The target is a PTS EIIB type-2 domain-containing protein, possibly a single domain of it. The site is an exposed strand, the loop leading into it and a neighbouring helix near the C-terminus. The binder is a nanobody.

Target sequence: MAGEKRILVACGTGVCTSTMAINKLKDALDKRGKLKLVKINQCKIAELASMAGENDLVVATTQVSAKINIPVVLGTAFLTGVGVDQVVEEIIGLLKI

Starting nanobody: DVQLVESGGGLVQPGGSLRLSCAYSGSIDYIITMDWYRQAPGKERELVAGIAVGRYVIADSTNYADSVKGRFTISRDSAKNTVYLQMNSLKPEDTAVYYCNAGAYRYDKEYNYWGQGTQVTVSS

Co-folded model of the target and the binder:
Amino acid sequence: MAGEKRILVACGTGVCTSTMAINKLKDALDKRGKLKLVKINQCKIAELASMAGENDLVVATTQVSAKINIPVVLGTAFLTGVGVDQVVEEIIGLLKI
Amino acid sequence: DVQLVESGGGLVQPGGSLRLSCAYSGSIDYIITMDWYRQAPGKERELVAGIAVGRYVIADSTNYADSVKGRFTISRDSAKNTVYLQMNSLKPEDTAVYYCNAGAYRYDKEYNYWGQGTQVTVSS
Repeated sequence: MAGEKRILVACGTGVCTSTMAINKLKDALDKRGKLKLVKINQCKIAELASMAGENDLVVATTQVSAKINIPVVLGTAFLTGVGVDQVVEEIIGLLKI
Repeated sequence: DVQLVESGGGLVQPGGSLRLSCAYSGSIDYIITMDWYRQAPGKERELVAGIAVGRYVIADSTNYADSVKGRFTISRDSAKNTVYLQMNSLKPEDTAVYYCNAGAYRYDKEYNYWGQGTQVTVSS
């Protein structure tokens, strides 16, 4: 195991949507036995550029314009419940876990 | 299956520039990364640059080996299913065969696909 991977969940202004997205992400990772391989952090979109460097992948619930050197994945599926498996599979692949 | 075709290699003087291309085709829906590797004679193959290209990736996310940072730029054209490596300020140490690699992930398994390579020679 290459060590714990860090996922940064970047959400807009809604606290409830942040919690929902994180819980959906955790559940989907747990179904695949991957939850223990990650640590999930949260930030506002405005904080993304400054916080990304401590993380391995960003899940954003809205479009972002910041240029960063780690993958940024659109995670609207975690809000809608539609397409969660496909997004989670891509996240797992990008993290190599 | 996935096919990768590299092009753009050649002979160039130190300080010169080259642009490598990698066209990918076939069963590409599960490709999530496109990387450039290089292998110099007598050395191990090493990662040069990578770009995340998965269908949920929404910002260009690139990474570079320290030895090429600031000189090489990886980019993509999704409409052409092509990844580019712009190589500027080339040095003799950049001489190698450059390989395109496509990383895919599906059904809890990793797949890697390789092109045949294109030679880059930097010599005065």

Numbering is sequential along each chain and follows no antibody scheme. At the start, the binder's CDR2 pairs with the target strand at V72 and L74, while CDR1 and CDR3 rest on the target helix between E89 and L94. All structures and binding outcomes here are computed, and none is measured.

## Round 1: G54K/Y56S

In CDR2, G54 only grazes target E90, while Y56 pairs backbones with target L74 and lies against Q86, V87 and E90. The predicted verdict on G54K/Y56S is strongly destabilizing for binding. No reliable pose emerges. Losing the ring may strip away packing, or lysine may crowd the helix.

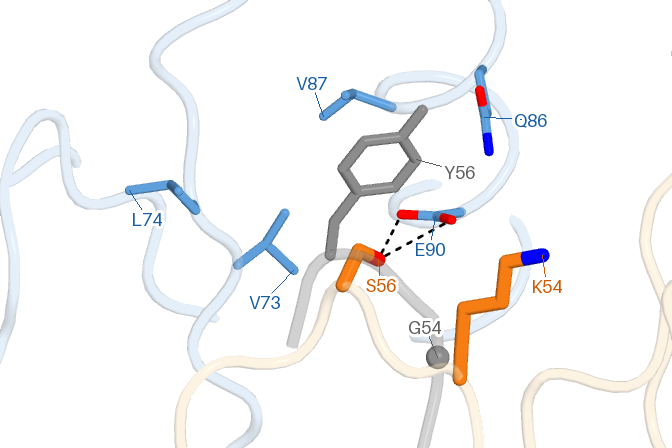
G54K/Y56S near target L74, Q86, V87 and E90, with old side chains gray, new ones orange and target residues blue. Throughout, dashed lines are the polar contacts of just the one model drawn; the text counts only contacts that most of the models share.

## Round 2: A52M/R106T

A52 in CDR2 rests on target P71, and R106 in CDR3 brushes target E89. Against the running best, A52M/R106T likely loses on predicted binding. Methionine reaches target L94 as well as P71, threonine hydrogen-bonds to E89, and binder A59 and S61 gain bonds to the target backbone. These added contacts do not explain the loss.

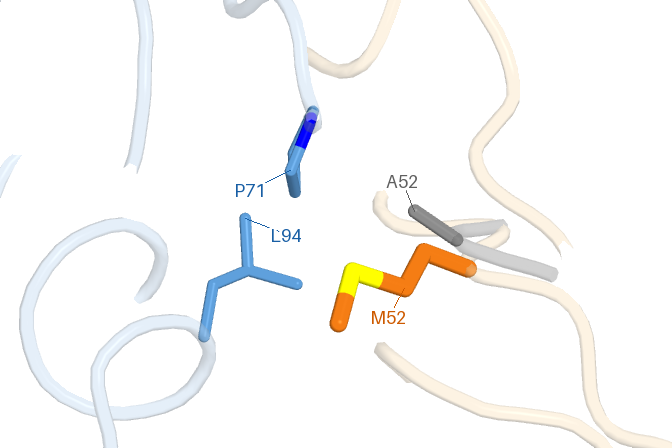
A52M beside target P71 and L94.

## Round 3: I58D/Y105F

I58 in CDR2 pairs backbones with target V72 and packs against V72 and L74. Y105 in CDR3 covers target E89, I92 and G93. In terms of predicted binding, I58D/Y105F is a large step backward. The variant cannot be placed with confidence. A charge on the hydrophobic strand is a plausible cause, though the missing hydroxyl may also matter.

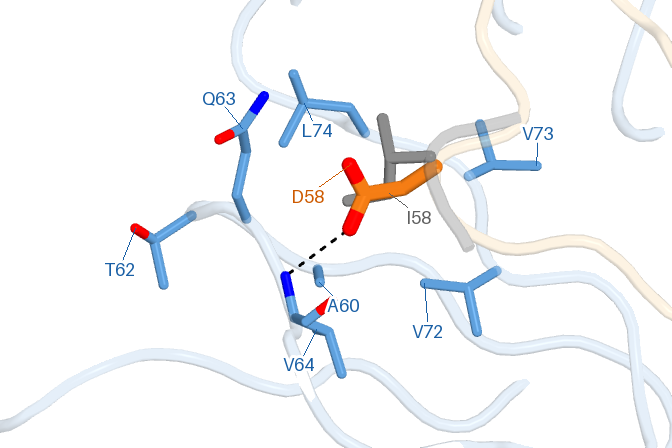
I58D near target Q63, V72 and L74.

## Round 4: R55H/I58E

In CDR2, the R55 backbone hydrogen-bonds to target E90, and I58 sits on target V72 and L74. R55H/I58E is computed to be strongly destabilizing for binding. Both positions keep their backbone bonds and glutamate also reaches target Q63, but binder A59 loses its packing against V72. A carboxylate probably suits this nonpolar patch poorly, although histidine may share the blame.

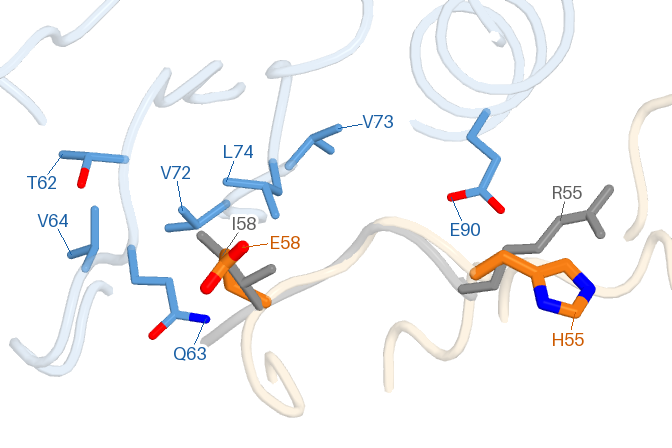
R55H/I58E with target Q63, V72, L74 and E90.

## Round 5: G54E/R55F

Both CDR2 positions meet target E90, G54 lightly and R55 through a backbone hydrogen bond. Against the running best, G54E/R55F is expected to lose heavily on binding. No dependable pose results. Repulsion between the new glutamate and target E90, compounded by removing a positive charge, could be responsible.

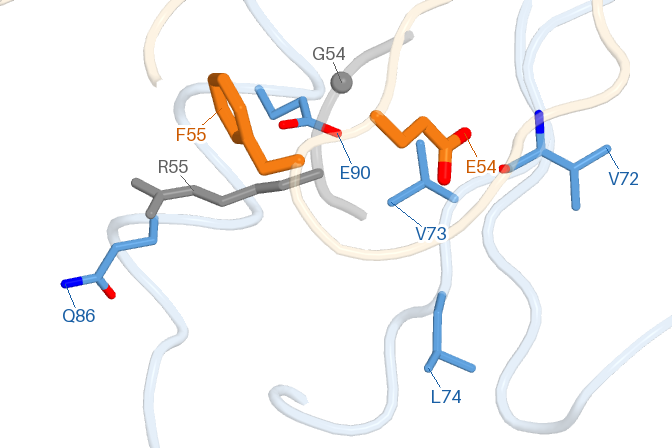
G54E/R55F laid onto the earlier design's pose, near target L74, Q86 and E90.

## Round 6: Y30G/Y56F

Y30 in CDR1 has no steady partner, while Y56 in CDR2 lies against target Q86, V87 and E90. For modelled binding, Y30G/Y56F is neither a gain nor a loss, so the starting design remains the running best. Glycine makes no steady contact, and phenylalanine keeps the same packing and backbone bonds, suggesting that the hydroxyl is dispensable.

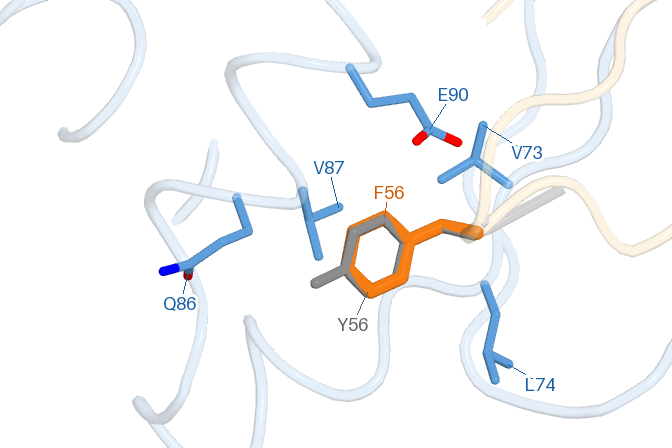
Y56F among target L74, Q86, V87 and E90.

## Round 7: Y56V/A59K

In CDR2, Y56 spans the target strand and helix, and A59 touches target V72. The predicted verdict on Y56V/A59K is strongly destabilizing for binding. Valine trades target Q86 for V73, and lysine adds target V64 and a bond to the A66 backbone. Binder V57 loses its bond to target E90. Valine may fill the ring's space poorly, but its effect cannot be separated from lysine's.

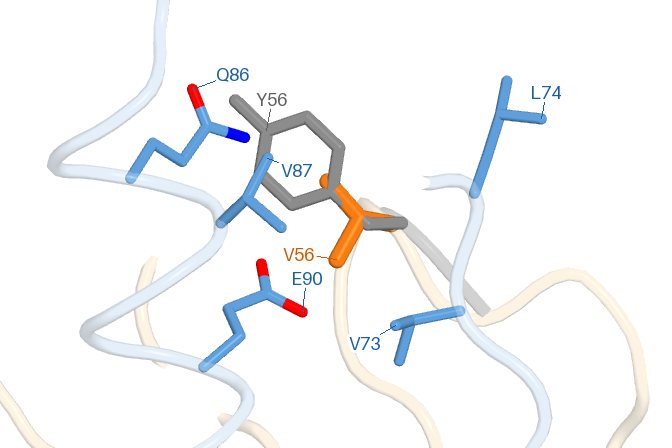
Y56V near target V73, Q86, V87 and E90.

## Round 8: G54A/Y56H

G54 skims target E90, and its CDR2 neighbour Y56 packs there but hydrogen-bonds only through its backbone. Against the running best, G54A/Y56H likely wins on predicted binding, and both changes are carried forward. Alanine now packs against E90, while histidine keeps tyrosine's contacts and adds a hydrogen bond to that glutamate. This closer fit seems to outweigh binder A52 leaving target P71 and binder V57 losing its E90 bond.

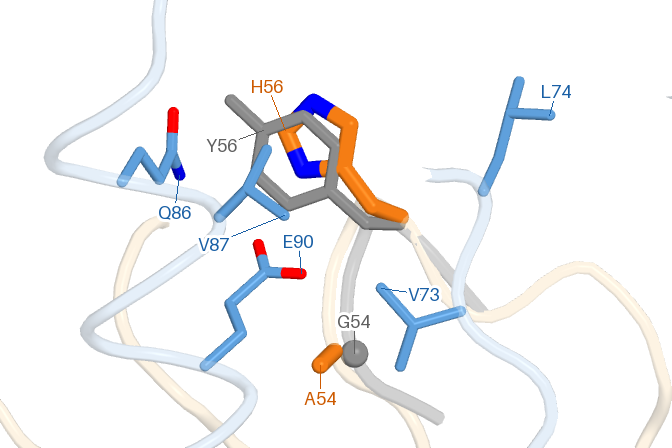
G54A/Y56H with target L74, Q86, V87 and E90.

## Round 9: I32F/T33V

In CDR1, I32 nestles against target E90, G93 and L94, and T33 just reaches L94. In terms of computed binding, I32F/T33V is a large step backward. The pose becomes uncertain. Target G93 has no side chain, and the shallow spot it leaves may fit isoleucine better than a rigid ring, though T33V could contribute.

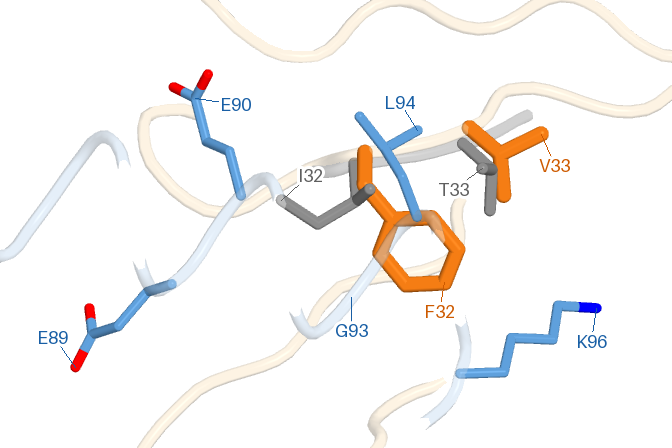
I32F/T33V facing target E90, G93 and L94.

## Round 10: Y30G/M34V

In CDR1, Y30 now grazes target Q86, and M34 has no steady contact. Y30G/M34V is predicted to be stabilizing for binding, and both changes are kept. Neither new residue steadily touches the target, yet D108 in CDR3 gains packing against target R32 and a backbone bond to E89. The loops may settle differently, but the contacts do not show how.

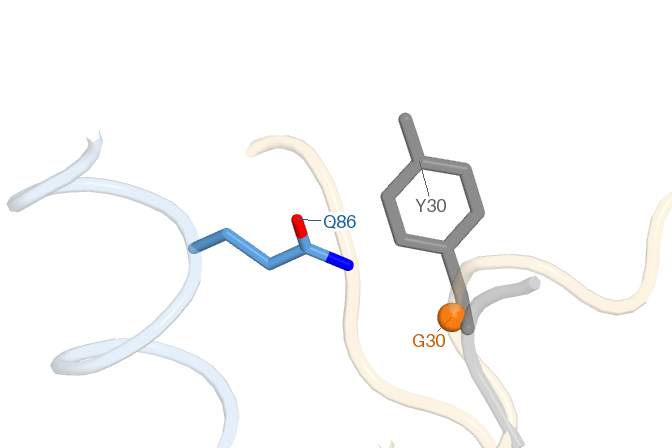
Y30G near target Q86.

## Round 11: R55K/D108G

R55 in CDR2 bonds through its backbone to target E90. D108 in CDR3 forms a salt bridge with target R32 and a backbone bond to the like-charged E89. Against the running best, R55K/D108G is expected to lose on binding. Lysine keeps the E90 bond, but glycine only brushes E89, and binder R106 loses a salt bridge to E89. The lost charge pairs probably cost more than relieving the repulsion saves.

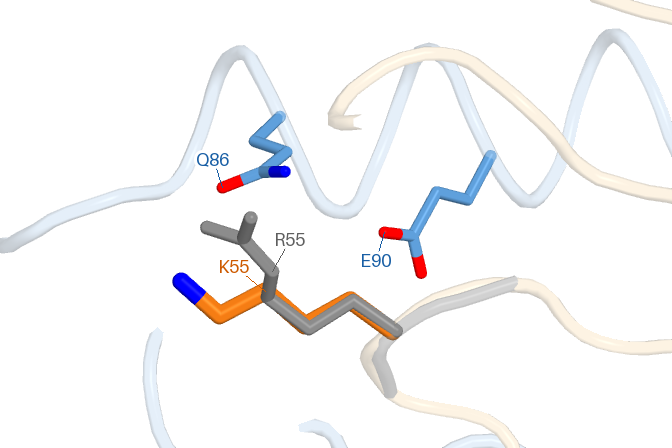
R55K beside target Q86 and E90.

## Round 12: T33Y/G103D

T33 in CDR1 lightly touches target L94, and G103 in CDR3 has no steady partner. In terms of predicted binding, T33Y/G103D is an improvement and becomes the running best. Tyrosine lies against target L94 and K96 and hydrogen-bonds to the L94 backbone, while binder V57 also meets L94. Aspartate only grazes K96. The ring's reach is the likelier explanation, but neither change is tested alone.

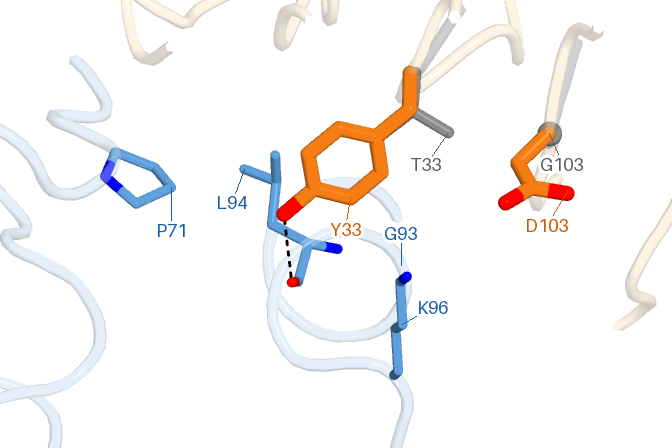
T33Y/G103D near target P71, L94 and K96.

## Round 13: I58L/Y105S

I58 in CDR2 holds target V72 and L74, and Y105 in CDR3 covers target E89, I92 and G93. The computed verdict on I58L/Y105S is strongly destabilizing for binding. Leucine preserves isoleucine's contacts, but serine scarcely reaches the helix, and binder R106 and D108 lose their bonds to E89. Removing the ring probably loosens CDR3, despite a new salt bridge from binder D103 to target K96.

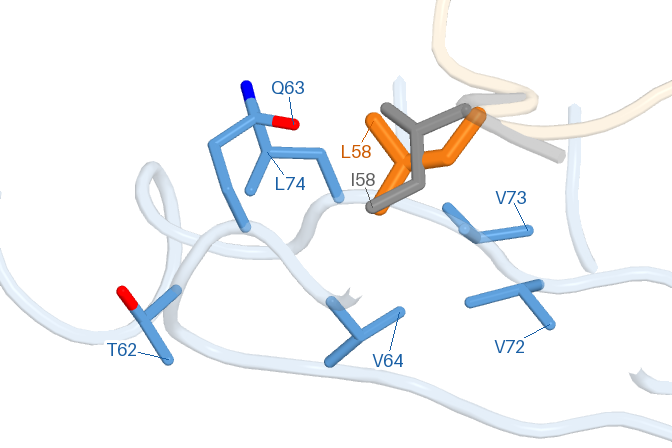
I58L beside target V72 and L74.

## Round 14: D29P/Y107R

D29 in CDR1 skims target Q86, and Y107 in CDR3 makes a backbone bond to target E89. Against the running best, D29P/Y107R likely loses on modelled binding. Proline has no steady contact and arginine keeps the bond, but the salt bridges from binder R106 and D108 to target E89 and R32 disappear. Either change might disturb the seating of CDR3.

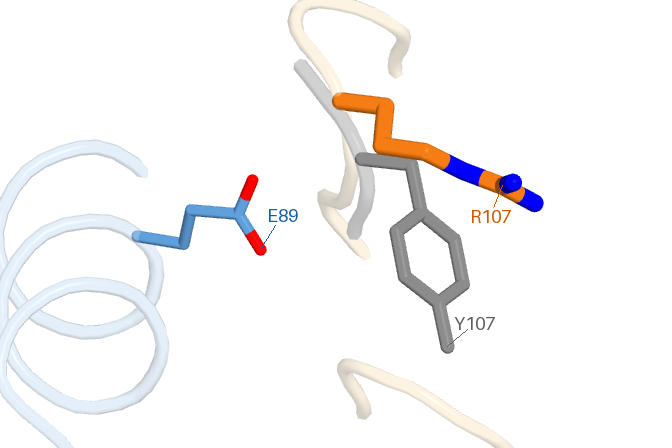
Y107R beside target E89.

## Round 15: I32P/R106S

I32 in CDR1 sits on target E90, G93 and L94. R106 in CDR3 lies along target Q86 and pairs with E89. For predicted binding, I32P/R106S is a large step backward. Proline misses E90, serine hardly meets E89, and binder Y105 and D108 also shed contacts. Both loops appear to lose their fit on the helix.

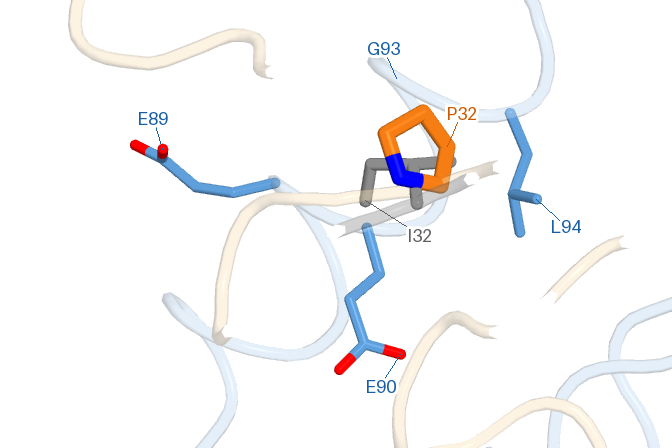
I32P facing target E90, G93 and L94.

## Round 16: Y33L/R106Y

Y33 in CDR1 engages target L94 and K96, and R106 in CDR3 engages target Q86 and E89. Y33L/R106Y is modelled as strongly destabilizing for binding. Leucine keeps only the L94 packing, and the new tyrosine finds no steady partner. The lost hydrogen bond and salt bridge are plausible causes, even though binder D103 now pairs with target K96.

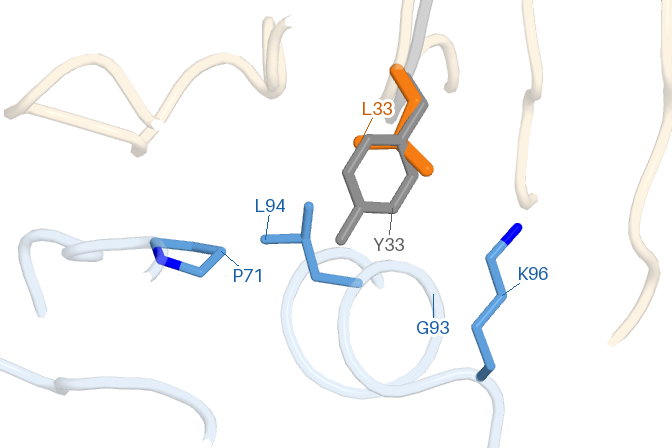
Y33L near target L94 and K96.

## Round 17: V57G/R106D

V57 in CDR2 rests against target L94, and R106 in CDR3 forms its salt bridge with target E89. Against the running best, V57G/R106D is predicted to lose heavily on binding. No trustworthy pose is found. Aspartate may repel E89, while glycine removes a nonpolar side chain and could slacken CDR2.

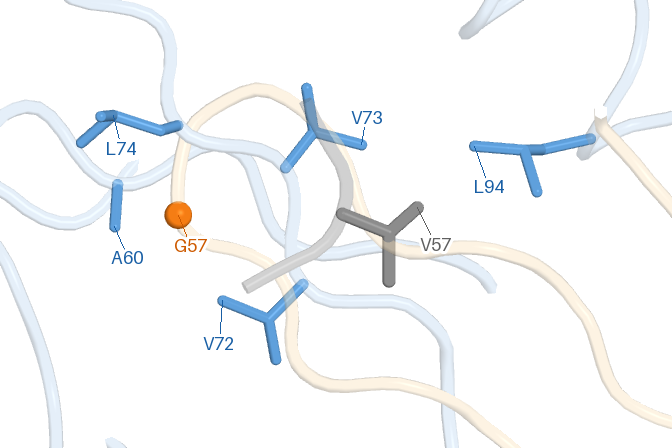
V57G laid onto the earlier design's pose, near target V72, L74 and L94.

## Round 18: D29I/I32H

In CDR1, D29 brushes target Q86, and I32 packs against target E90, G93 and L94. In terms of expected binding, D29I/I32H is a large step backward. The new isoleucine has no steady contact, and histidine misses E90. Despite some gains elsewhere, binder H56 loses its packing against target Q86, and binder Y105 and R106 lose contacts with target E89. A polar ring at position 32 may shift the binder on the helix.

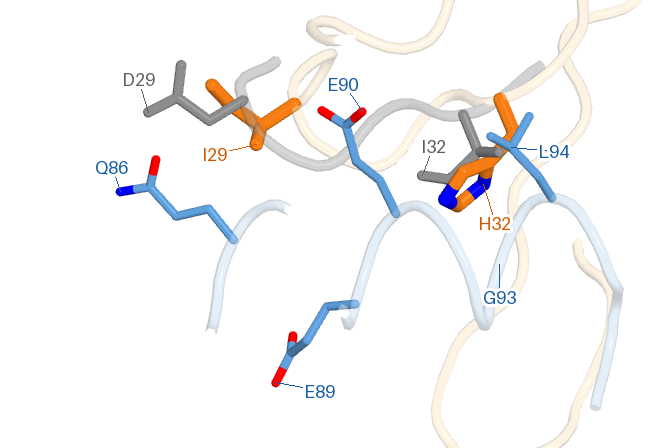
D29I/I32H with target Q86, E90, G93 and L94.

## The final design and what the target wants

The overall best carries Y30G/T33Y/M34V/G54A/Y56H/G103D, from rounds 8, 10 and 12. It is predicted to bind far better than the start, and its interface is modelled with confidence.

Final nanobody: DVQLVESGGGLVQPGGSLRLSCAYSGSIDGIIYVDWYRQAPGKERELVAGIAVARHVIADSTNYADSVKGRFTISRDSAKNTVYLQMNSLKPEDTAVYYCNADAYRYDKEYNYWGQGTQVTVSS

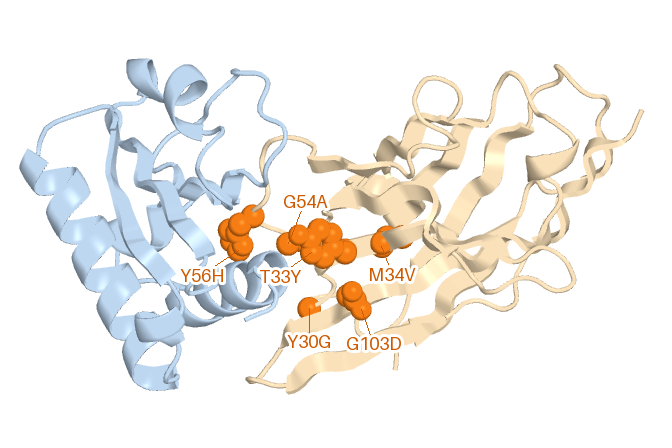
The whole final complex, with the target pale blue, the binder pale orange and side chains that differ from the start as orange spheres.

Because the changes come in pairs, preferences at single positions are inferences. The predictions favor a CDR2 whose backbone pairs with target V72 and L74, with a small alanine at 54, a ring such as histidine at 56, and nonpolar side chains at 57 and 58. In CDR1, they favor isoleucine at 32 over target G93 and tyrosine at 33 reaching target L94 and K96. In CDR3, they favor tyrosine at 105 against the helix, arginine at 106 for target E89 and aspartate at 108 for target R32.

The predictions disfavor designs with a long charged residue at binder position 54, an acid at 58, a small side chain at 56 or 105, or a ring or proline at 32, as well as those that give up the CDR3 salt bridges. The favored binder keeps its strand pairing and its close fit on the helix together.